Q: What surface of the target, a bacterial OmpA family protein, does this antibody Fv cover?

Target sequence: MNGYATRLKFISKTAVVLFAALMMTSCATTTQVVLLPDKEDKVSVLEVTDTEGKKTQRLDQAWQSVKTSPLTGALGAPKVMDEKEVRAMFQHALAAQPPQPAVYILIFGSGRTSPTEDSLKLIPGILEAIKTRNSKNILVVGHTDTIGPAWYNLNLSLKRAKNVADILIEKGVPSENIEITSYGKEYPLVKRPDGVAEPKNRRVEITVR

Starting design: VH: DVQLQESGPSLVKPSQTLSLTCSVTGDSITRFFLSWIRKFPGNRLEYMGYVDTDGETDYNPSLKSRISITRDTSKNQYYLDLNSVTTEDTATYYCANLVNGYWGQGTLVTVSA VL: DIVLTQSPATLSVTPGNSVSLSCRASQSIDNDLHWYQQKSHESPRLLIKYASDSFSGIPSRFRGRGRGTRFRLSINSVETEDFGMYFCQQNYDDFWTFGGGTKLEIK

This is the structural model for those sequences.
């Protein structure tokens, strides 16, 4: 169950009677919400409120769950569930999750607008990932190291991203599926003092969703 | 203030090697992009080659067989060697950082028997 | 390689008048076109970067425009210090080239 909340408020007396009778004569719907960790076992905080707005439960631990009472619809207390049990319970929903975006990094020489020969070897794999995922959302982001003025690097990073996008387009990726952006030297992969060359920052990042 | 200054002989005989030095003051060339550019009689400019912050070079294809650009980071200098010159290599030679907009004053080299 | 063709080769102008210089690229170079000025006995200096962006300290009477294959440098109300050579330069690919130049001279 994917956070499905049943709304029960404001029902007219005639509607309330019919709705309550249907709920009382069939298996009552139980809604269960489970807080999943990310790949680093970190979680956000989730607040879950019942449909009448009377109870709120706070989930702040991995695998923590609440569910509604089948009789009253009220939220029970939070309970940390076993990971294996959660995966078994939700295995179809988990299997239907979209895959995480694939990220690829193409490296450039200093001042260069075309990827290195070694980076170009990644292109077939990127194209296969796009095809396999039937991706309609490809983000191409250009970057530089900190050598040179900001205006130069902003334009260089844009040119790098455009050239990579052009390679993908020539290889059959529809241009409408590609989004180009650039940040110049503002978002280094490896932090260096300003004016210090860093080959790893001279890059284009391709995100295939 | 960053300054670039070309130096070398003003006269070179045909078939010899033209050798020039670009001296840089006011910044370290480990942070520099350096181009060699020449201006022919008649005011045409020709881009000769580029050396990046990693010391990697890229040369004008028409010159690639006879050009060499090198640097010495300890002396903060760049060097241009152009082999097998002819009278058609007579030009004013500049070193420049086109990224930052710095140019040397230029040095006229005449190739004459 | 990308050829830049500048026209006219020479442009004579009375100070106070406005002029426009042309640079044409042999293929689309997006906005990767820059304008340089070289006055007599001076080194070239950058005027306009990326077709239309003024370099630091350049008077507002210099304006660039264009994209693709056609570029222009406009000089409104030419001043006597504006005499000299004007060059376009492209950095669209890794092999950079210059135009043939336009000489701006007083009439």
């Amino acid at each position: 169950m994917n956070g499905y909340a049943t709304r029960l408020k404001f029902i007219s007396k005639t509607a309330v009677v019919l709705f309550a009778a249907l709920m009382m004569t069939s298996c009552a719907t139980t809604t269960q919400v489970v807080l999943l960790p990310d790949k680093e076992d970190k979680v956000s905080v989730l607040e879950v409120t019942d449909t009448e707005g009377k109870k709120t439960q706070r989930l702040d631990q991995a695998w923590q769950s609440v569910k509604t009472s089948p009789l009253t619809g009220a939220l029970g207390a939070p309970k940390v569930m076993d990971e294996k049990e959660v995966r078994a319970m939700f295995q179809h929903a988990l299997a239907a999750q979209p895959p995480q975006p694939a990220v690829y990094i193409l490296i450039f020489g200093s001042g260069r607008t075309s990827p290195t020969e070694d980076s170009l070897k990644l292109i077939p794999g990127i194209l296969e990932a796009i095809k396999t995922r039937n991706s309609k959302n490809i983000l191409v982001v250009g970057h530089t190291d900190t050598i040179g003025p900001a205006w130069y690097n902003l334009n260089l990073s844009l040119k790098r991203a455009k050239n990579v996008a052009d390679i993908l387009i020539e290889k059959g990726v529809p241009s409408e599926n590609i989004e180009i952006t650039s940040y110049g030297k503002e978002y280094p992969l490896v932090k260096r003092p300003d004016g210090v060359a860093e080959p790893k920052n001279r890059r284009v990042e391709i995100t295939v969703r | 203030d960053v300054q670039l200054q070309e130096s070398g002989p003003s006269l070179v005989k045909p078939s010899q090697t033209l050798s020039l030095t670009c001296s840089v003051t006011g910044d370290s060339i480990t942070r520099f992009f350096l181009s060699w550019i020449r201006k022919f009689p008649g005011n045409r400019l020709e881009y000769m080659g580029y050396v990046d912050t990693d010391g990697e070079t890229d040369y004008n294809p028409s010159l690639k067989s006879r050009i060499s650009i090198t640097r010495d980071t300890s002396k903060n200098q760049y060097y241009l060697d152009l082999n097998s010159v002819t009278t058609e290599d007579t030009a004013t030679y500049y070193c420049a950082n086109l990224v930052n907009g710095y140019w040397g004053q230029g040095t006229l080299v005449t190739v004459s028997a | 390689d990308i050829v830049l063709t500048q026209s006219p080769a020479t442009l004579s102008v009375t100070p106070g008048n406005s002029v426009s210089l042309s640079c044409r690229a042999s293929q689309s170079i997006d906005n990767d076109l820059h304008w340089y000025q070289q006055k007599s006995h001076e080194s070239p200096r950058l005027l306009i970067k990326y077709a239309s962006d003024s370099f630091s300290g350049i008077p507002s009477r210099f304006r660039g425009r264009g994209r693709g294959t056609r570029f222009r440098l406009s000089i409104n109300s030419v001043e006597t210090e504006d005499f000299g050579m004007y060059f376009c330069q492209q950095n669209y690919d890794d092999f950079w080239t210059f135009g043939g130049g336009t000489k701006l001279e007083i009439k």

A: It covers a helix bearing W151, Y152, N155, K159 and K162, the loop from S110 to S114, and a neighbouring patch with I147, G195 and R202. Antibody residues are marked heavy or light, and unmarked ones are the target's. Numbering is sequential along each chain, without an antibody scheme. All structures and binding effects here are computed, not measured, and may be mistaken.

Q: With the starting sequence as the working design, what does heavy Y50S with light D30E do?

A: Predicted affinity falls, so neither mutation is kept. Heavy Y50 only grazes S110, while light D30, in CDR-L1, forms a salt bridge with K162. Serine removes a large ring, and glutamate holds the same charge farther out. Either could disturb the fit, but the mutant has no reliable pose to show how.

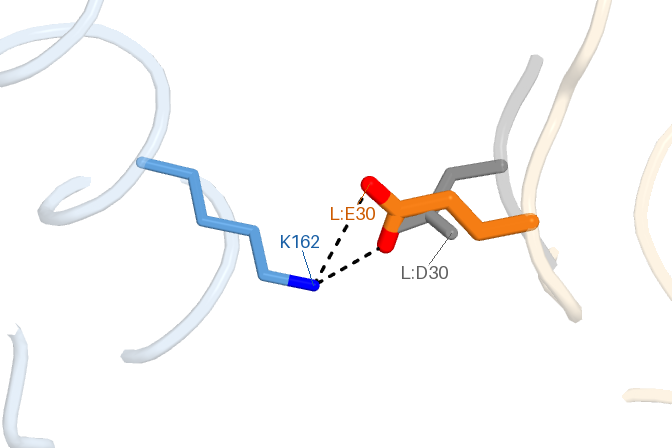
Light D30E beside K162, with the old side chain gray, the new one orange and the target blue. These views use one predicted model apiece and draw its polar contacts as dashes; only those that persist from model to model count as bonds in the text.

Q: What about light Y92F?

A: It comes out about level in the prediction, and the tyrosine stays. Light Y92, in CDR-L3, rests against K159, whereas the phenylalanine has a backbone hydrogen bond to that lysine. The missing hydroxyl seems to matter little.

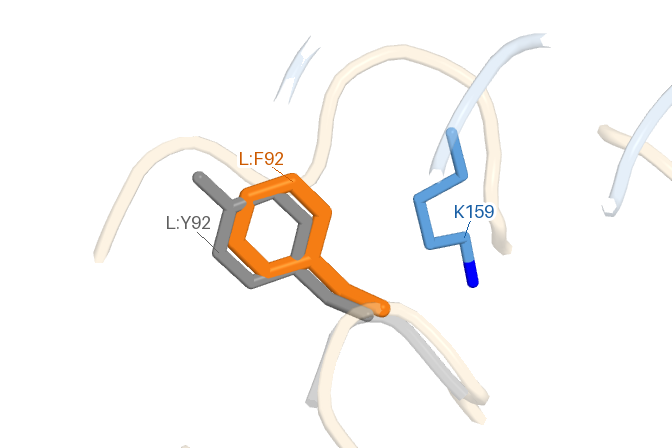
Light Y92F next to K159.

Q: And light D32E?

A: Predicted affinity is essentially unchanged, as is the working design. Light D32, in CDR-L1, forms a salt bridge with K159. Glutamate preserves it and also lies against the lysine, so the site appears to accept a longer acid without rewarding it.

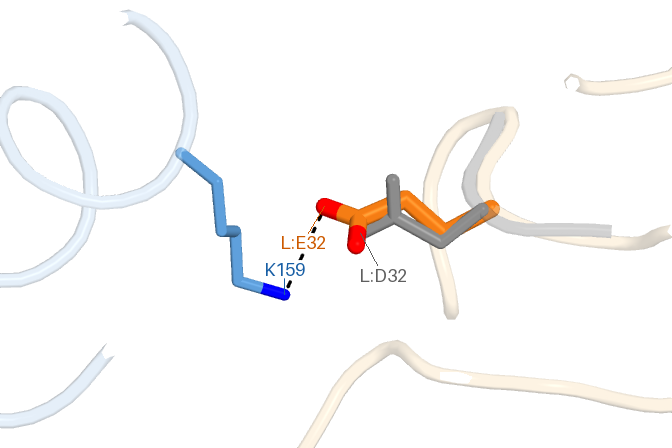
Light D32E with K159.

Q: How does heavy D52Y/T53Q fare?

A: It is far inferior by the score and is dropped. In CDR-H2, heavy D52 sits against S110, and heavy T53 hydrogen-bonds to S110 while touching I147. The mutant cannot be placed with confidence. Larger side chains may crowd a spot suited to short polar ones, though the two effects cannot be separated.

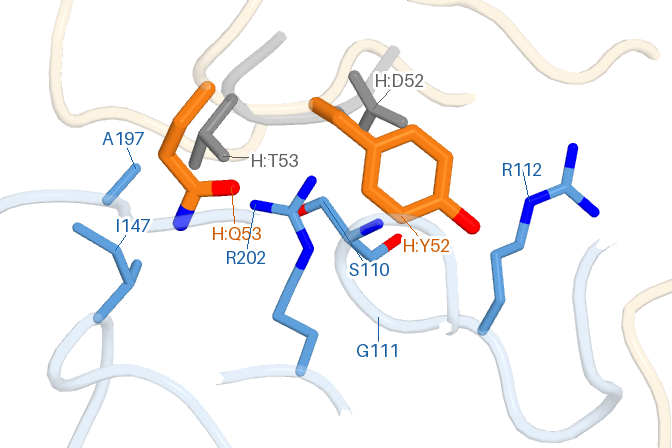
Heavy D52Y/T53Q laid onto the working design's pose, near S110, R112, I147 and R202.

Q: What happens with heavy Y50L/V99F?

A: Predicted affinity decreases sharply, and the working design stands. Before the change, heavy Y50 brushes S110 and heavy V99, in CDR-H3, nestles against Y152. No trustworthy pose emerges afterwards. Phenylalanine may be too bulky for the valine's place, but losing the heavy Y50 ring could also be responsible.

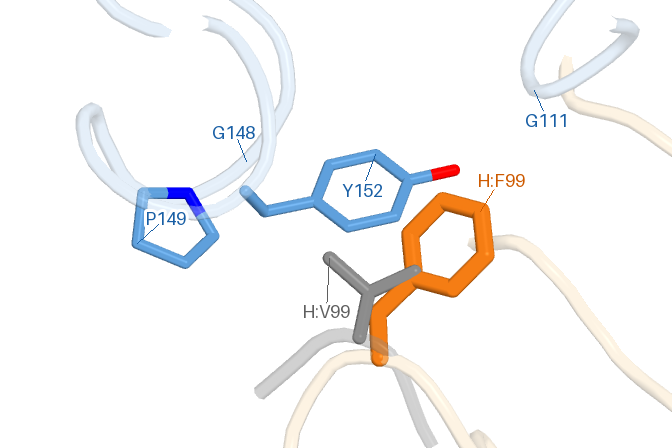
Heavy V99F among G111, G148, P149 and Y152.

Q: And heavy D54Y together with light Y50F?

A: That mutant comes out far behind in the prediction and is discarded. Heavy D54 has a salt bridge with R202, and light Y50, in CDR-L2, lies against W151 and N155. The new contacts are too uncertain to describe. Removing the charge opposite R202 is a plausible cost, although the light chain's lost hydroxyl cannot be ruled out.

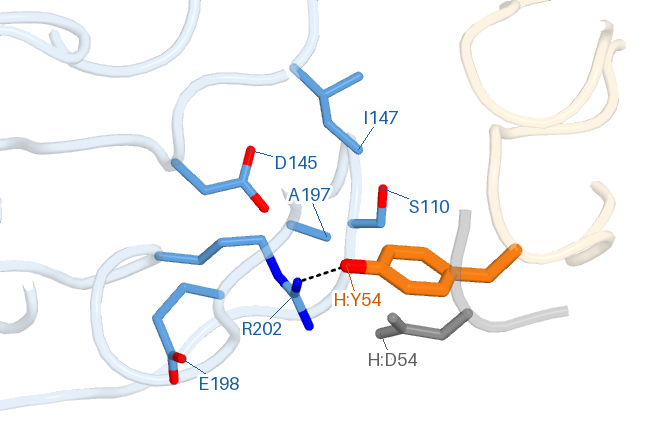
Heavy D54Y with surrounding target residues, including S110, I147 and R202.

Q: What does heavy F33L with light D32Y give?

A: Predicted affinity rises greatly, and this becomes the working design. Light Y32 gives up the salt bridge to K159, instead packing against N155 and K159 and hydrogen-bonding to the N155 backbone. In CDR-H1, heavy F33 presses on S110 and I147, whereas leucine only skims them and G111. Elsewhere, heavy R31 loses contact with I147, and light R67 no longer sits near the like charge of K162.

Tyrosine may suit this helix because its ring can cover the lysine's hydrocarbon stem while its hydroxyl reaches a polar partner. Still, the gain belongs to the pair.

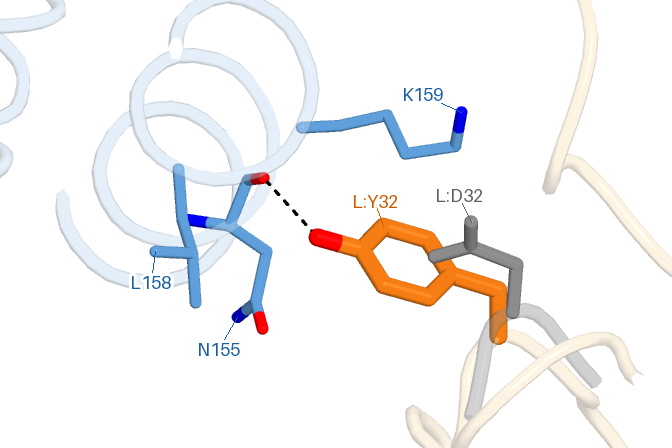
Light D32Y beside N155, L158 and K159.

Q: On that background, what does light N31F do?

A: The prediction is about even, so it is not adopted. The CDR-L1 asparagine hardly reaches N155, while phenylalanine settles against N155 and L158. Light R67 also returns to the vicinity of K162, and that repulsion might offset the added packing.

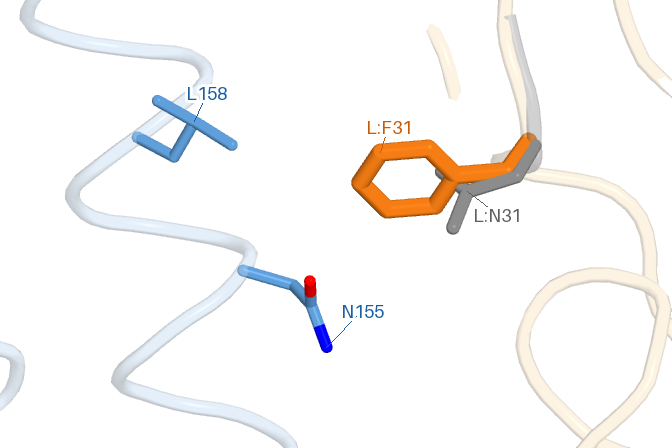
Light N31F with N155 and L158.

Q: How about heavy Y50F with light D94Y?

A: Predicted affinity decreases, and both are left out. In the current working design, heavy Y50 leans on R112 and hydrogen-bonds to it. Light D94, in CDR-L3, also touches R112 and hydrogen-bonds to the side chain and backbone of T113. Afterwards, heavy F50 merely grazes S110 and R112, and light Y94 grazes G111 and R112. Heavy R31 also loses its hydrogen bond to the G195 backbone. The missing polar contacts probably explain the decline, with neither mutation isolated.

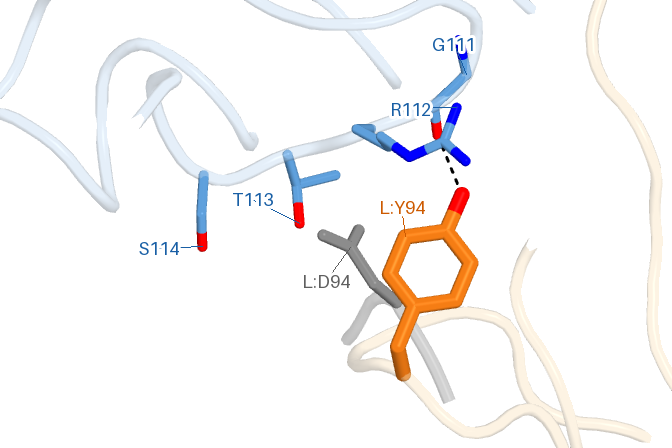
Light D94Y along G111, R112, T113 and S114.

Q: What does light Y92F do now that light Y32 is present?

A: Predicted affinity again holds about steady, and light Y92 remains. Here the tyrosine has both packing and a backbone hydrogen bond with K159, while phenylalanine retains only the packing. Either aromatic ring appears adequate in both backgrounds.

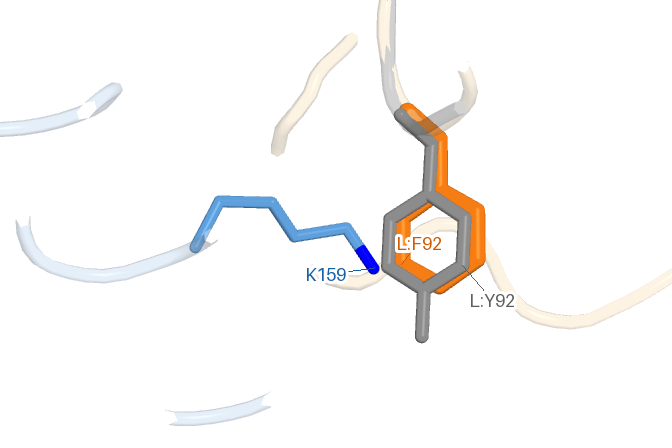
Light Y92F beside K159.

Q: And heavy T57S/N100D?

A: This mutant is superior by the score and becomes the working design. Heavy position 57, in CDR-H2, just brushes R112 with either side chain. In CDR-H3, heavy N100 lightly touches P149, and aspartate lightly touches G148 as well. Light R67 moves near K162 again. These contacts do not explain the improvement.

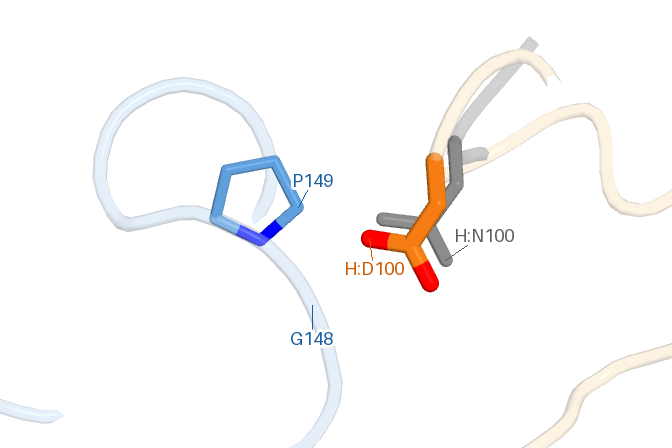
Heavy N100D near G148 and P149.

Q: What is the effect of heavy R31I?

A: It comes out behind in the prediction, so arginine stays. Heavy R31, in CDR-H1, hydrogen-bonds to the G195 backbone, while isoleucine finds no lasting contact. Heavy F32 gains packing against G111, I147 and Y152, apparently without making up for the loss of a long hydrogen-bond donor.

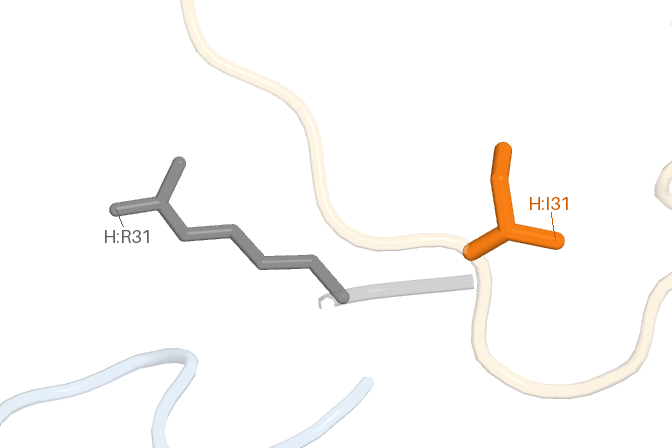
Heavy R31I, with the old binder laid onto the new pose.

Q: What about light F55W?

A: Predicted affinity falls, and phenylalanine is retained. Light F55, in CDR-L2, now scarcely meets W151, whereas tryptophan packs against it. That added contact does not account for the result, though the larger ring may be harder to accommodate.

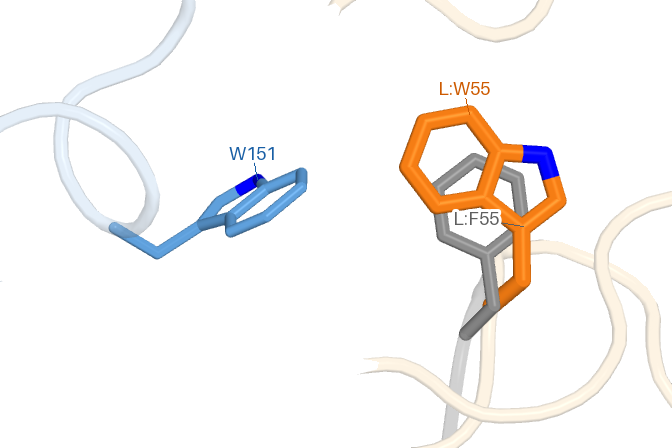
Light F55W next to W151.

Q: And heavy G101P?

A: Predicted affinity increases, and the mutation joins the working design. Neither residue at this CDR-H3 position holds a steady contact with the target, and light D94 loses some packing against T113, so contacts offer no explanation. Proline restricts the backbone far more than glycine and may steady the loop in a useful shape.

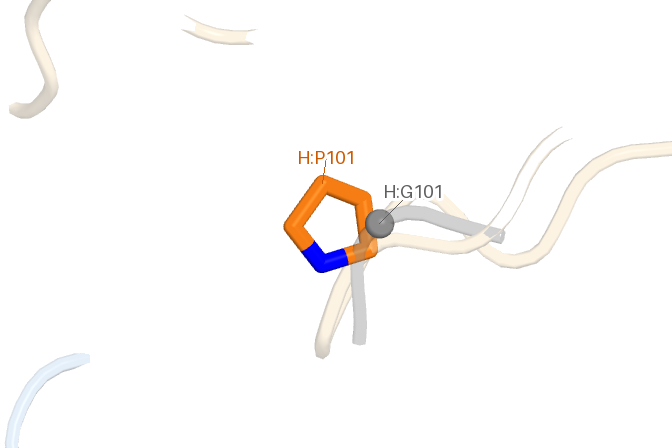
Heavy G101P, with no target residue close enough to draw.

Q: Which design is best overall?

A: The one carrying heavy F33L/T57S/N100D/G101P and light D32Y. It comes out far ahead of the start in the prediction, with a confidently modelled interface.

Final design: VH: DVQLQESGPSLVKPSQTLSLTCSVTGDSITRFLLSWIRKFPGNRLEYMGYVDTDGESDYNPSLKSRISITRDTSKNQYYLDLNSVTTEDTATYYCANLVDPYWGQGTLVTVSA VL: DIVLTQSPATLSVTPGNSVSLSCRASQSIDNYLHWYQQKSHESPRLLIKYASDSFSGIPSRFRGRGRGTRFRLSINSVETEDFGMYFCQQNYDDFWTFGGGTKLEIK

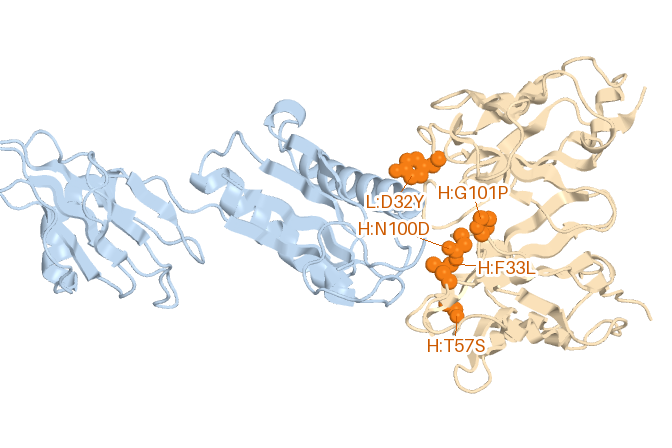
The whole final complex, with the target pale blue, the binder pale orange and side chains that differ from the start as orange spheres.

Q: What does this target want from a binder?

A: Along the helix, the predictions favor aromatic rings: light Y32 against N155 and K159, light Y50 against W151 and N155, and tyrosine or phenylalanine at light 92. Light K49 also covers W151, and compact heavy V99 meets Y152.

Acids pair with the surrounding positive charges: light D30 with K162, heavy D52 and heavy D58 with R112, and heavy D54 with R202. On the loops, the favored design keeps hydrogen bonds from heavy T53 to S110 and from light D94 to T113, with heavy Y50 against R112 and heavy R31 reaching G195. Proline is favored at heavy 101 despite having no steady contact.

The predictions argue against isoleucine at heavy 31 and tryptophan at light 55. They also discourage replacing heavy Y50 or enlarging heavy 52, 53, 54 and 99 or light 30 and 94, although that evidence comes only from paired mutations. Extra contact alone does not reliably raise predicted affinity.